User: What is the target, and where does the binder sit on it?

Reply: The target is the gntR-type helix-turn-helix domain of BphR, a transcriptional regulator from Paraburkholderia xenovorans. The site spans helical surface, a short loop and neighbouring strands.

User: The binder is an antibody Fv with a heavy chain (HC) and a light chain (LC), each numbered sequentially.

Target: RSLIEATFQRLRADIVEGRLAAGSRLAIEDLKSRYEVSGGTVREALSLLVANNLVQTQAQRGFHVTPM

Starting design: VH: EVQLVESGGGLVQPGGSLRLSCAASGFSVRFQPIHWVRQAPGKGLEWVASINVFRRTTSYADSVKGRFTISADTSKNTAYLQMNSLRAEDTAVYYCARAEMFFESLSMWLHYWGQGTLVTVSS VL: DIQMTQSPSSLSASVGDRVTITCRASQSIGDNLAWYQQKPGKAPKLLIYSASYLLSGVPSRFSGSRSGTDFTLTISSLQPEDFATYYCQQLDLILNTATFGQGTKVEIK

In silico complex, binder last:
């Protein structure tokens, strides 16, 4: 499994288990620190989360955990 | 490098069946949705179906519901379109496509396309 | 259901002409629209995304804009390689569905 897929799965687990709250904002710098990965890896993992509706985006408001 | 390769097109009689394949490389179909889009000769693009393996969801255009089934085999990194009860109006080039994330706008759009496979439904 | 209505269905223009293609959404979709270029025998190619963002490598003569539910693709000075069919498209990430306009064929005189 690639580092991107591993990071995706760690983020998914934290979202599903509520460690990252529904509706909360996800900042790339915080996620880099939390998972000890590069900004590029975080961006790719966020892309997978958006593709799977676990994270939503709003222009100029960034990434948020999907509400509810 | 992201690539999508369709195969399985051919000539089939009305009422017949055909299975199309979309072999993916450079990403995993387990985590990225796959879309099928078709184009009848001389006509426009028509979205047909999608699969999200991770979420275990599929979606279909009304024109193909009940006749087409989209699936995936993650061990082969391949999506499939099973087409049953084929009609003349199903004659088209069939593309598979995948979205990409664009960080400038924080949006996703179909960016990766295969070259298509031709399905001809004719007596 | 969101419907995308393109106009015109076809047009002919000379090299150097300004060309405008319109796509109307049946309801408000914000900037949730992309434009694709397709040449004969080829897969569609993403040209503009989110109404107005030009994909890297696309010539600057292409631009996109929105006014309410009306979206416009403009080619400021038509070139011979711009002979193609253009499609607008909306993608729904929640339902994982897409809707295309019916296309506009641009022919060079």
């Amino acid at each position: 499994r690639s580092l991107i897929e591993a990071t995706f799965q760690r983020l998914r687990a934290d979202i599903v288990e509520g460690r990252l709250a529904a509706g909360s904002r996800l900042a790339i710098e915080d996620l880099k620190s939390r998972y000890e990965v590069s900004g590029g890896t975080v961006r790719e993992a966020l892309s997978l989360l958006v593709a799977n509706n676990l994270v939503q985006t709003q222009a100029q408001r960034g990434f948020h955990v999907t509400p509810m | 490098e992201v690539q999508l390769v369709e195969s399985g097109g051919g000539l089939v009689q009305p009422g017949g069946s055909l299975r199309l394949s979309c072999a993916a490389s450079g990403f995993s179909v387990r985590f990225q949705p796959i879309h099928w889009v078709r184009q009848a000769p001389g006509k426009g693009l028509e979205w047909v179906a999608s699969i999200n393996v991770f979420r275990r969801t599929t979606s279909y255009a009304d024109s193909v519901k009940g006749r087409f089934t989209i699936s995936a085999d993650t061990s082969k990194n391949t999506a499939y379109l099973q087409m049953n009860s084929l009609r003349a109006e199903d004659t088209a080039v069939y593309y598979c496509a995948r979205a990409e994330m664009f960080f400038e706008s924080l949006s996703m759009w179909l960016h990766y396309w295969g070259q298509g496979t031709l399905v001809t439904v004719s007596s | 259901d969101i419907q995308m209505t393109q106009s015109p269905s076809s047009l002919s223009a000379s090299v150097g002409d300004r060309v405008t293609i319109t796509c109307r959404a049946s309801q408000s979709i914000g900037d949730n629209l992309a434009w694709y270029q397709q040449k004969p025998g080829k897969a569609p190619k993403l040209l503009i995304y989110s109404a107005s963002y030009l994909l890297s490598g696309v010539p600057s003569r292409f631009s996109g804009s929105r006014s309410g539910t009306d979206f416009t693709l403009t080619i400021s000075s038509l070139q011979p390689e711009d002979f193609a069919t253009y499609y607008c498209q909306q993608l729904d990430l929640i339902l994982n569905t897409a809707t295309f306009g019916q296309g506009t064929k641009v022919e060079i005189k």

How are swaps judged?

Reply: Each round is compared with the reference, the best design so far. All structures and outcomes are computed predictions about the interface, not measurements.

User: What does HC F54Q do?

Reply: It makes a far poorer predicted binder. In CDR-H2, HC F54 packs against target F8, R12, N52 and L54, whereas the glutamine variant has no reliable pose. A polar amide probably cannot replace the ring on this partly hydrophobic patch.

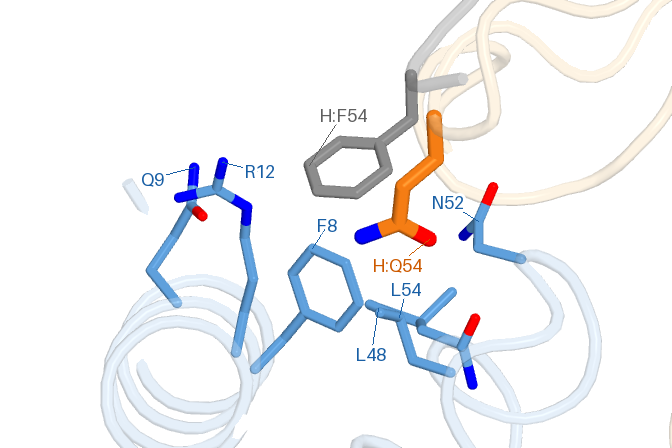
HC F54Q overlaid on the earlier pose near target F8, R12, N52 and L54, with the old side chain gray, the new one orange and target residues blue. In every panel, a dashed line is a polar contact in that particular model; the text counts only contacts that most of the models share.

User: And HC V29I/R56G/M101L?

Reply: Predicted binding is about unchanged, so the reference stays. HC positions 29 and 56 make no lasting target contact before or after. In CDR-H3, leucine keeps methionine's packing on target S47 and F63 and adds V50, suggesting that either hydrophobic side chain fits.

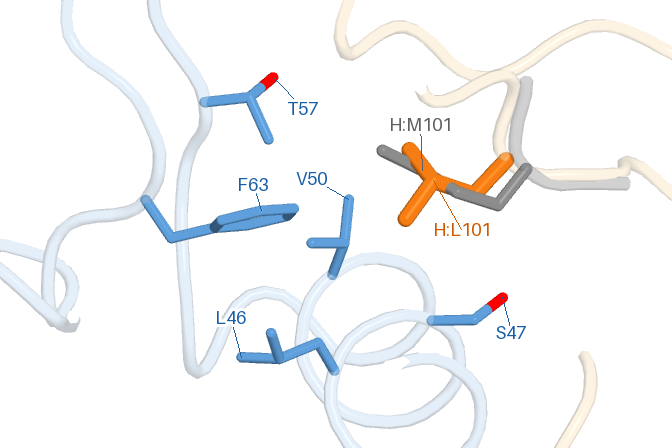
HC M101L with target S47, V50 and F63.

User: What about HC M101Q?

Reply: This is a much poorer predicted binder, with no dependable pose. Glutamine is close to methionine in size, so its polarity is the likely problem beside target F63.

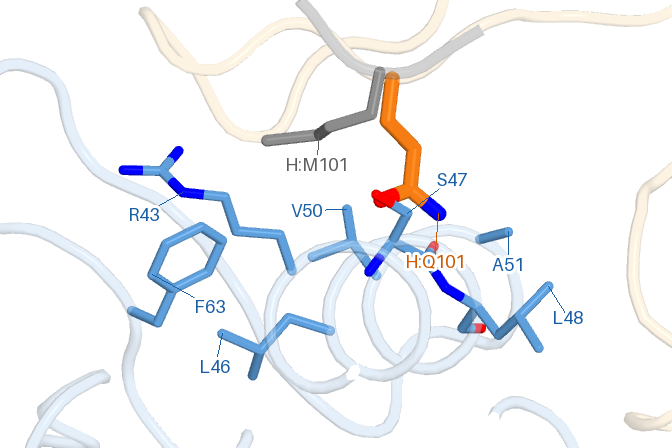
HC M101Q overlaid on the earlier pose near target S47 and F63.

User: How does HC R55P/F103V with LC L93I fare?

Reply: It comes out a far poorer predicted binder. In the reference, HC R55 rests on target N52, HC F103 lies against target R43 and F63, and LC L93 grazes target V50. The variant cannot be placed confidently, and the three swaps cannot be separated.

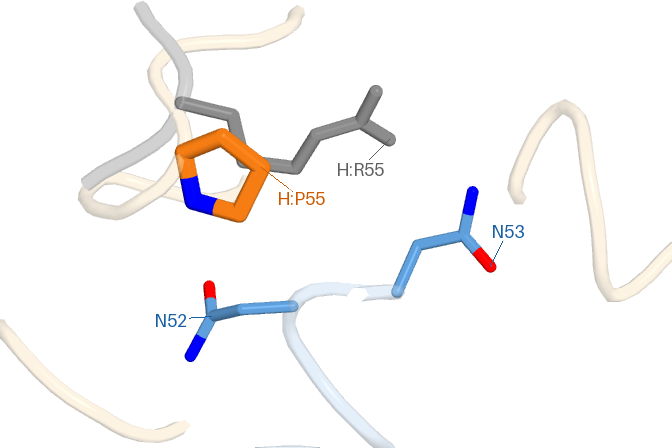
HC R55P overlaid on the earlier pose near target N52 and N53.

User: Suppose those HC positions take R55N/F103I?

Reply: Again the design is a much poorer predicted binder, and its pose is uncertain. Isoleucine is hydrophobic but lacks a flat face for target R43 and F63, though removing the arginine from target N52 could also matter.

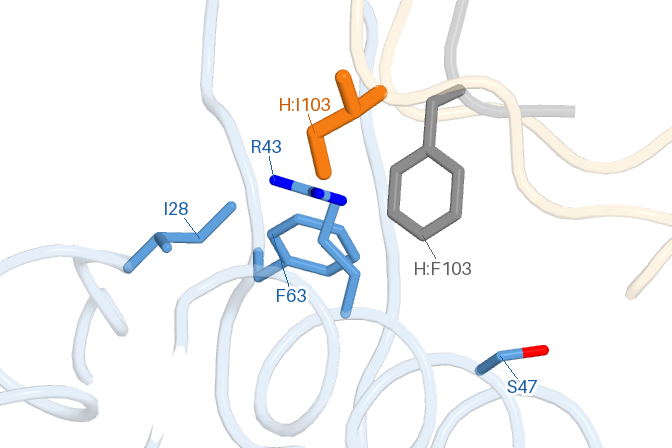
HC F103I with target R43, S47 and F63.

User: What happens with HC N52E/M108Q?

Reply: The pair gives a far poorer predicted binder, without a trustworthy pose. In the reference, HC N52 hydrogen-bonds to target N52, and HC M108 covers target V50 and A51. Either the new charge or an amide on that nonpolar patch may be responsible.

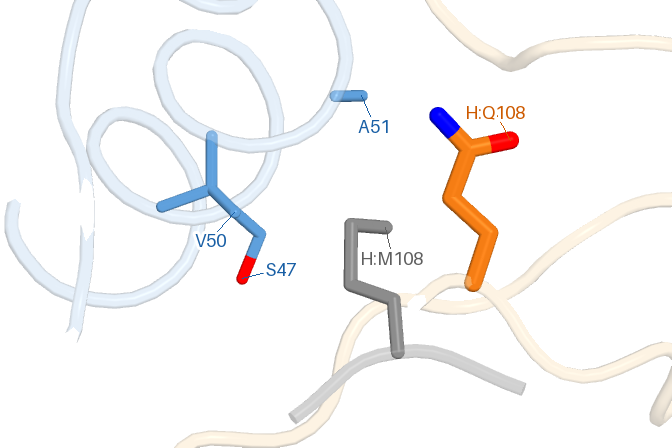
HC M108Q overlaid on the earlier pose near target V50 and A51.

User: And HC F103T alone?

Reply: That one swap yields a much poorer predicted binder with no reliable pose. Valine, isoleucine and threonine have each appeared here in large losses, but only threonine is isolated. Target R43 and F63 seem to favor a broad aromatic ring.

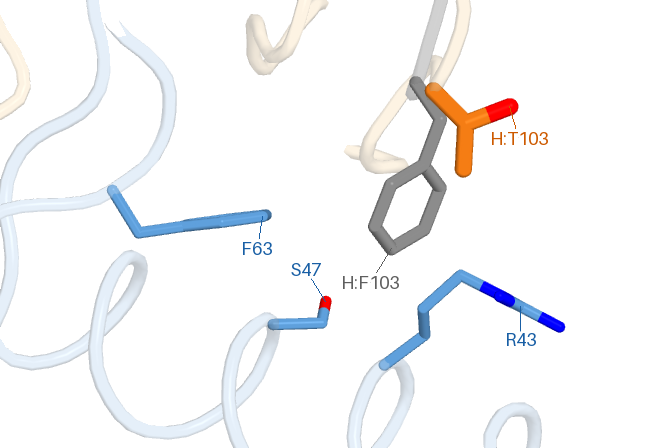
HC F103T with target R43, S47 and F63.

User: What comes of HC S28N/F31Y/M101L?

Reply: This is a better predicted binder and becomes the reference. In CDR-H1, HC S28 only brushes target E5, while asparagine hydrogen-bonds to it. HC Y31 retains the packing on target E5, F8 and L48 and the backbone hydrogen bond to target N52, and now hydrogen-bonds to target Q9. HC L101 keeps target S47 and F63. The new polar contacts may help, but no swap is isolated.

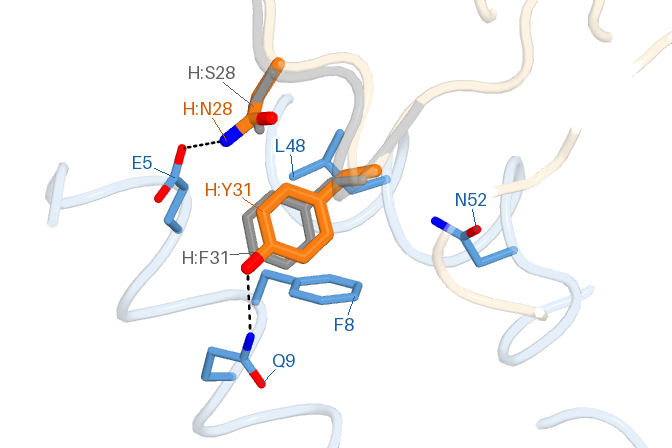
HC S28N/F31Y with target E5, F8, Q9, L48 and N52.

User: How about HC A99L with LC L93R?

Reply: Together they make a better predicted binder, and both carry forward. HC position 99 has no steady target contact either way. In CDR-L3, leucine hardly reaches target V50, whereas arginine hydrogen-bonds to the backbone of target V50 and A51. Carbonyls near a helix end suit a positive donor, although HC L99 could contribute indirectly.

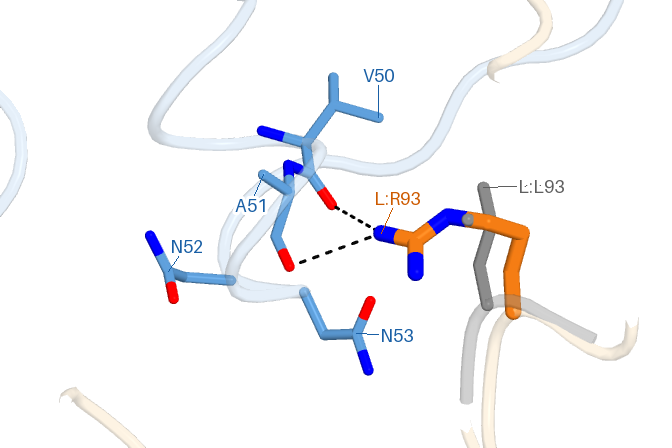
LC L93R with target V50, A51, N52 and N53.

User: What if HC Y31F restores the phenylalanine?

Reply: It is an equally good predicted binder, roughly, and the reference keeps tyrosine. The hydrogen bond to target Q9 goes, while the ring packing and backbone bond remain. The hydroxyl therefore seems to add little.

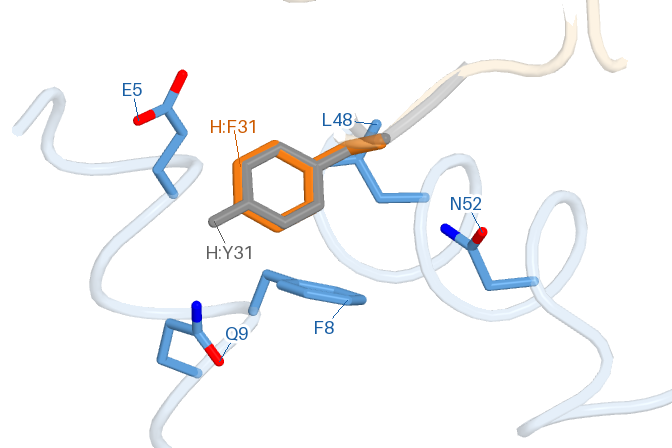
HC Y31F with target E5, F8, Q9, L48 and N52.

User: And HC L101F/M108T with LC R93G?

Reply: The result is a far poorer predicted binder. HC F101 adds target T57 to leucine's contacts, but HC T108 loses target A51 and scarcely meets V50, and LC G93 loses the arginine's hydrogen bonds. Uncovering target V50 and A51 is a plausible cause, though the bulkier ring might also hurt.

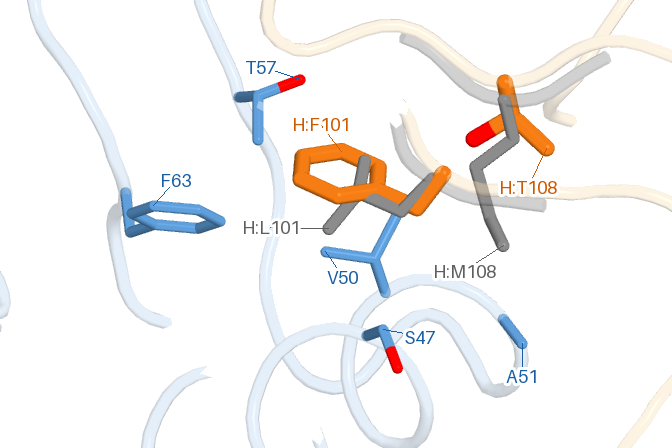
HC L101F/M108T with target S47, V50, A51, T57 and F63.

User: Where does HC Q32L/R55T land?

Reply: It is a much poorer predicted binder. HC L32 packs on target L48 as glutamine does, while HC T55 keeps target N52 but loses N53. Shortening the arginine may be costly, but so small a contact change does not fully explain the drop.

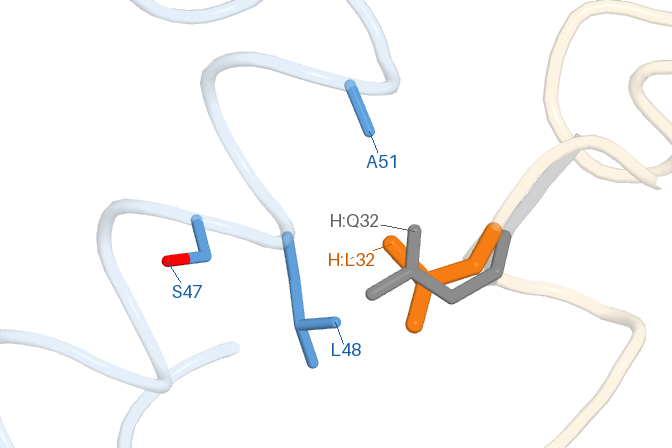
HC Q32L with target S47, L48 and A51.

User: What does HC N52T do?

Reply: It produces a better predicted binder, the new reference. The asparagine hydrogen-bonds to target N52 and the backbone of target A51, whereas threonine only skims both. The contacts do not explain the gain; perhaps threonine fits CDR-H2 more comfortably.

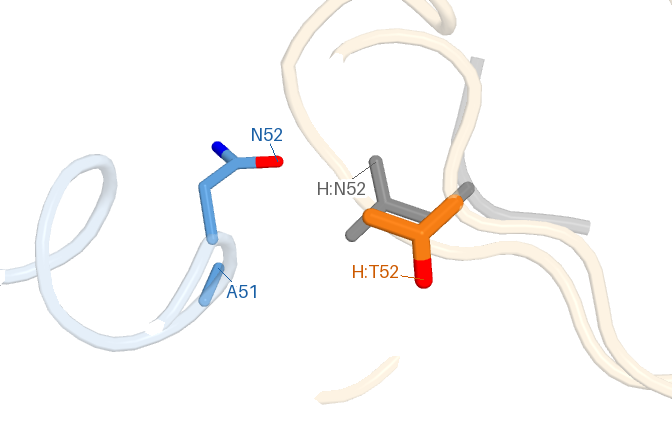
HC N52T with target A51 and N52.

User: And HC P33T?

Reply: This design is a poorer predicted binder, so proline stays. Packing on target A51 gives way to a hydrogen bond with its backbone, and HC T52 now packs on target N52. However, HC Q32, F54 and R55 lose target L48, N52 and N53, respectively. Proline's rigidity may keep its neighbours in position.

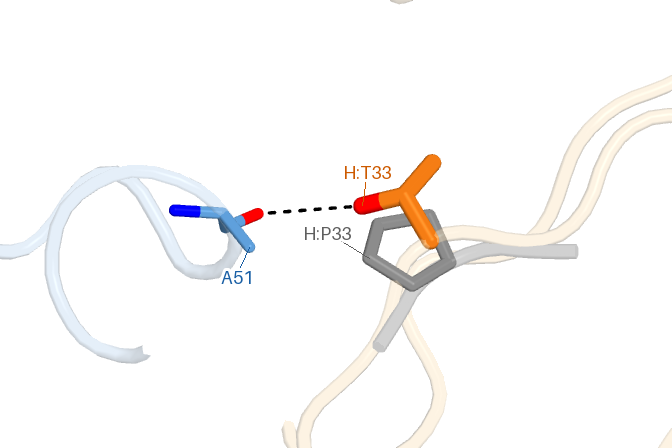
HC P33T with target A51.

User: What about HC Y31W/T52P/L106T?

Reply: That makes a far poorer predicted binder. HC W31 hydrogen-bonds to target E5 but leaves L48, and HC P52 has no steady contact. HC T106 keeps target T57 and F63, loses G62, and bonds to the backbone of target Q58 and Q60. HC V53 and the HC F54 backbone gain loop contacts, but the F54 ring loses target F8, R12 and N52. That lost packing may outweigh the new bonds, though no single swap can be blamed.

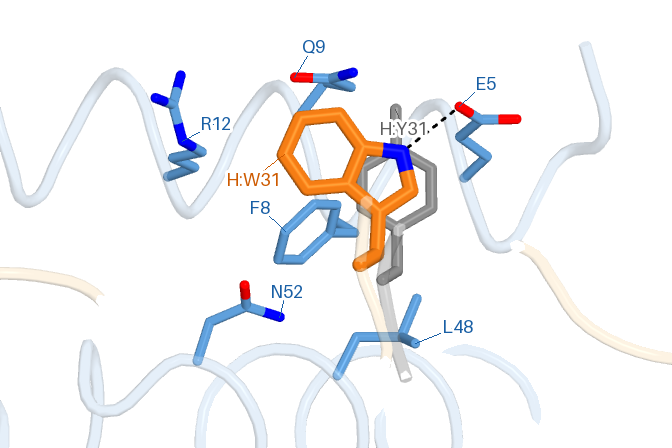
HC Y31W with target E5, F8, Q9, L48 and N52.

User: Which design is best overall?

Reply: The one carrying HC S28N/F31Y/N52T/A99L/M101L and LC L93R. It is a far better predicted binder than the start, with a confidently modelled interface.

Final design: VH: EVQLVESGGGLVQPGGSLRLSCAASGFNVRYQPIHWVRQAPGKGLEWVASITVFRRTTSYADSVKGRFTISADTSKNTAYLQMNSLRAEDTAVYYCARLELFFESLSMWLHYWGQGTLVTVSS VL: DIQMTQSPSSLSASVGDRVTITCRASQSIGDNLAWYQQKPGKAPKLLIYSASYLLSGVPSRFSGSRSGTDFTLTISSLQPEDFATYYCQQLDRILNTATFGQGTKVEIK

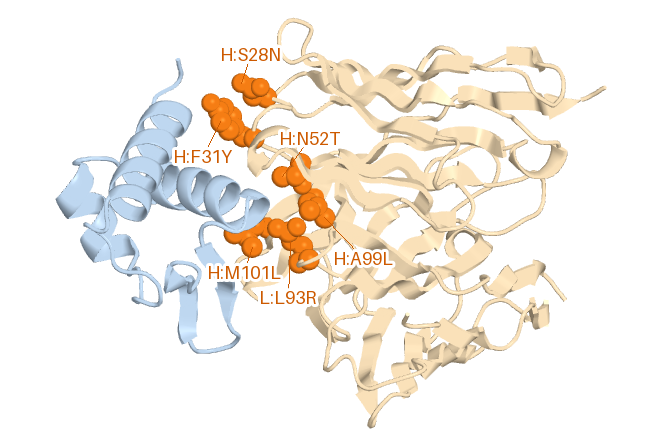
The whole final complex, with the target pale blue, the binder pale orange and side chains that differ from the start as orange spheres.

User: So what does this target want?

Reply: The predictions favor aromatic rings at HC 54, against target F8 and R12, and HC 103, against target R43 and F63. HC 31 takes tyrosine or phenylalanine over target F8 and L48, and HC 101 takes leucine or methionine beside target F63. Proline is preferred at HC 33, and threonine over asparagine at HC 52.

With support only from combined swaps, they also favor HC M108 and LC R93 at target V50 and A51, HC R55 at target N52 and N53, and HC L106 along target T57 and F63.

They argue against polar replacements at HC 54, 101 and 103, and against trading established packing for extra hydrogen bonds.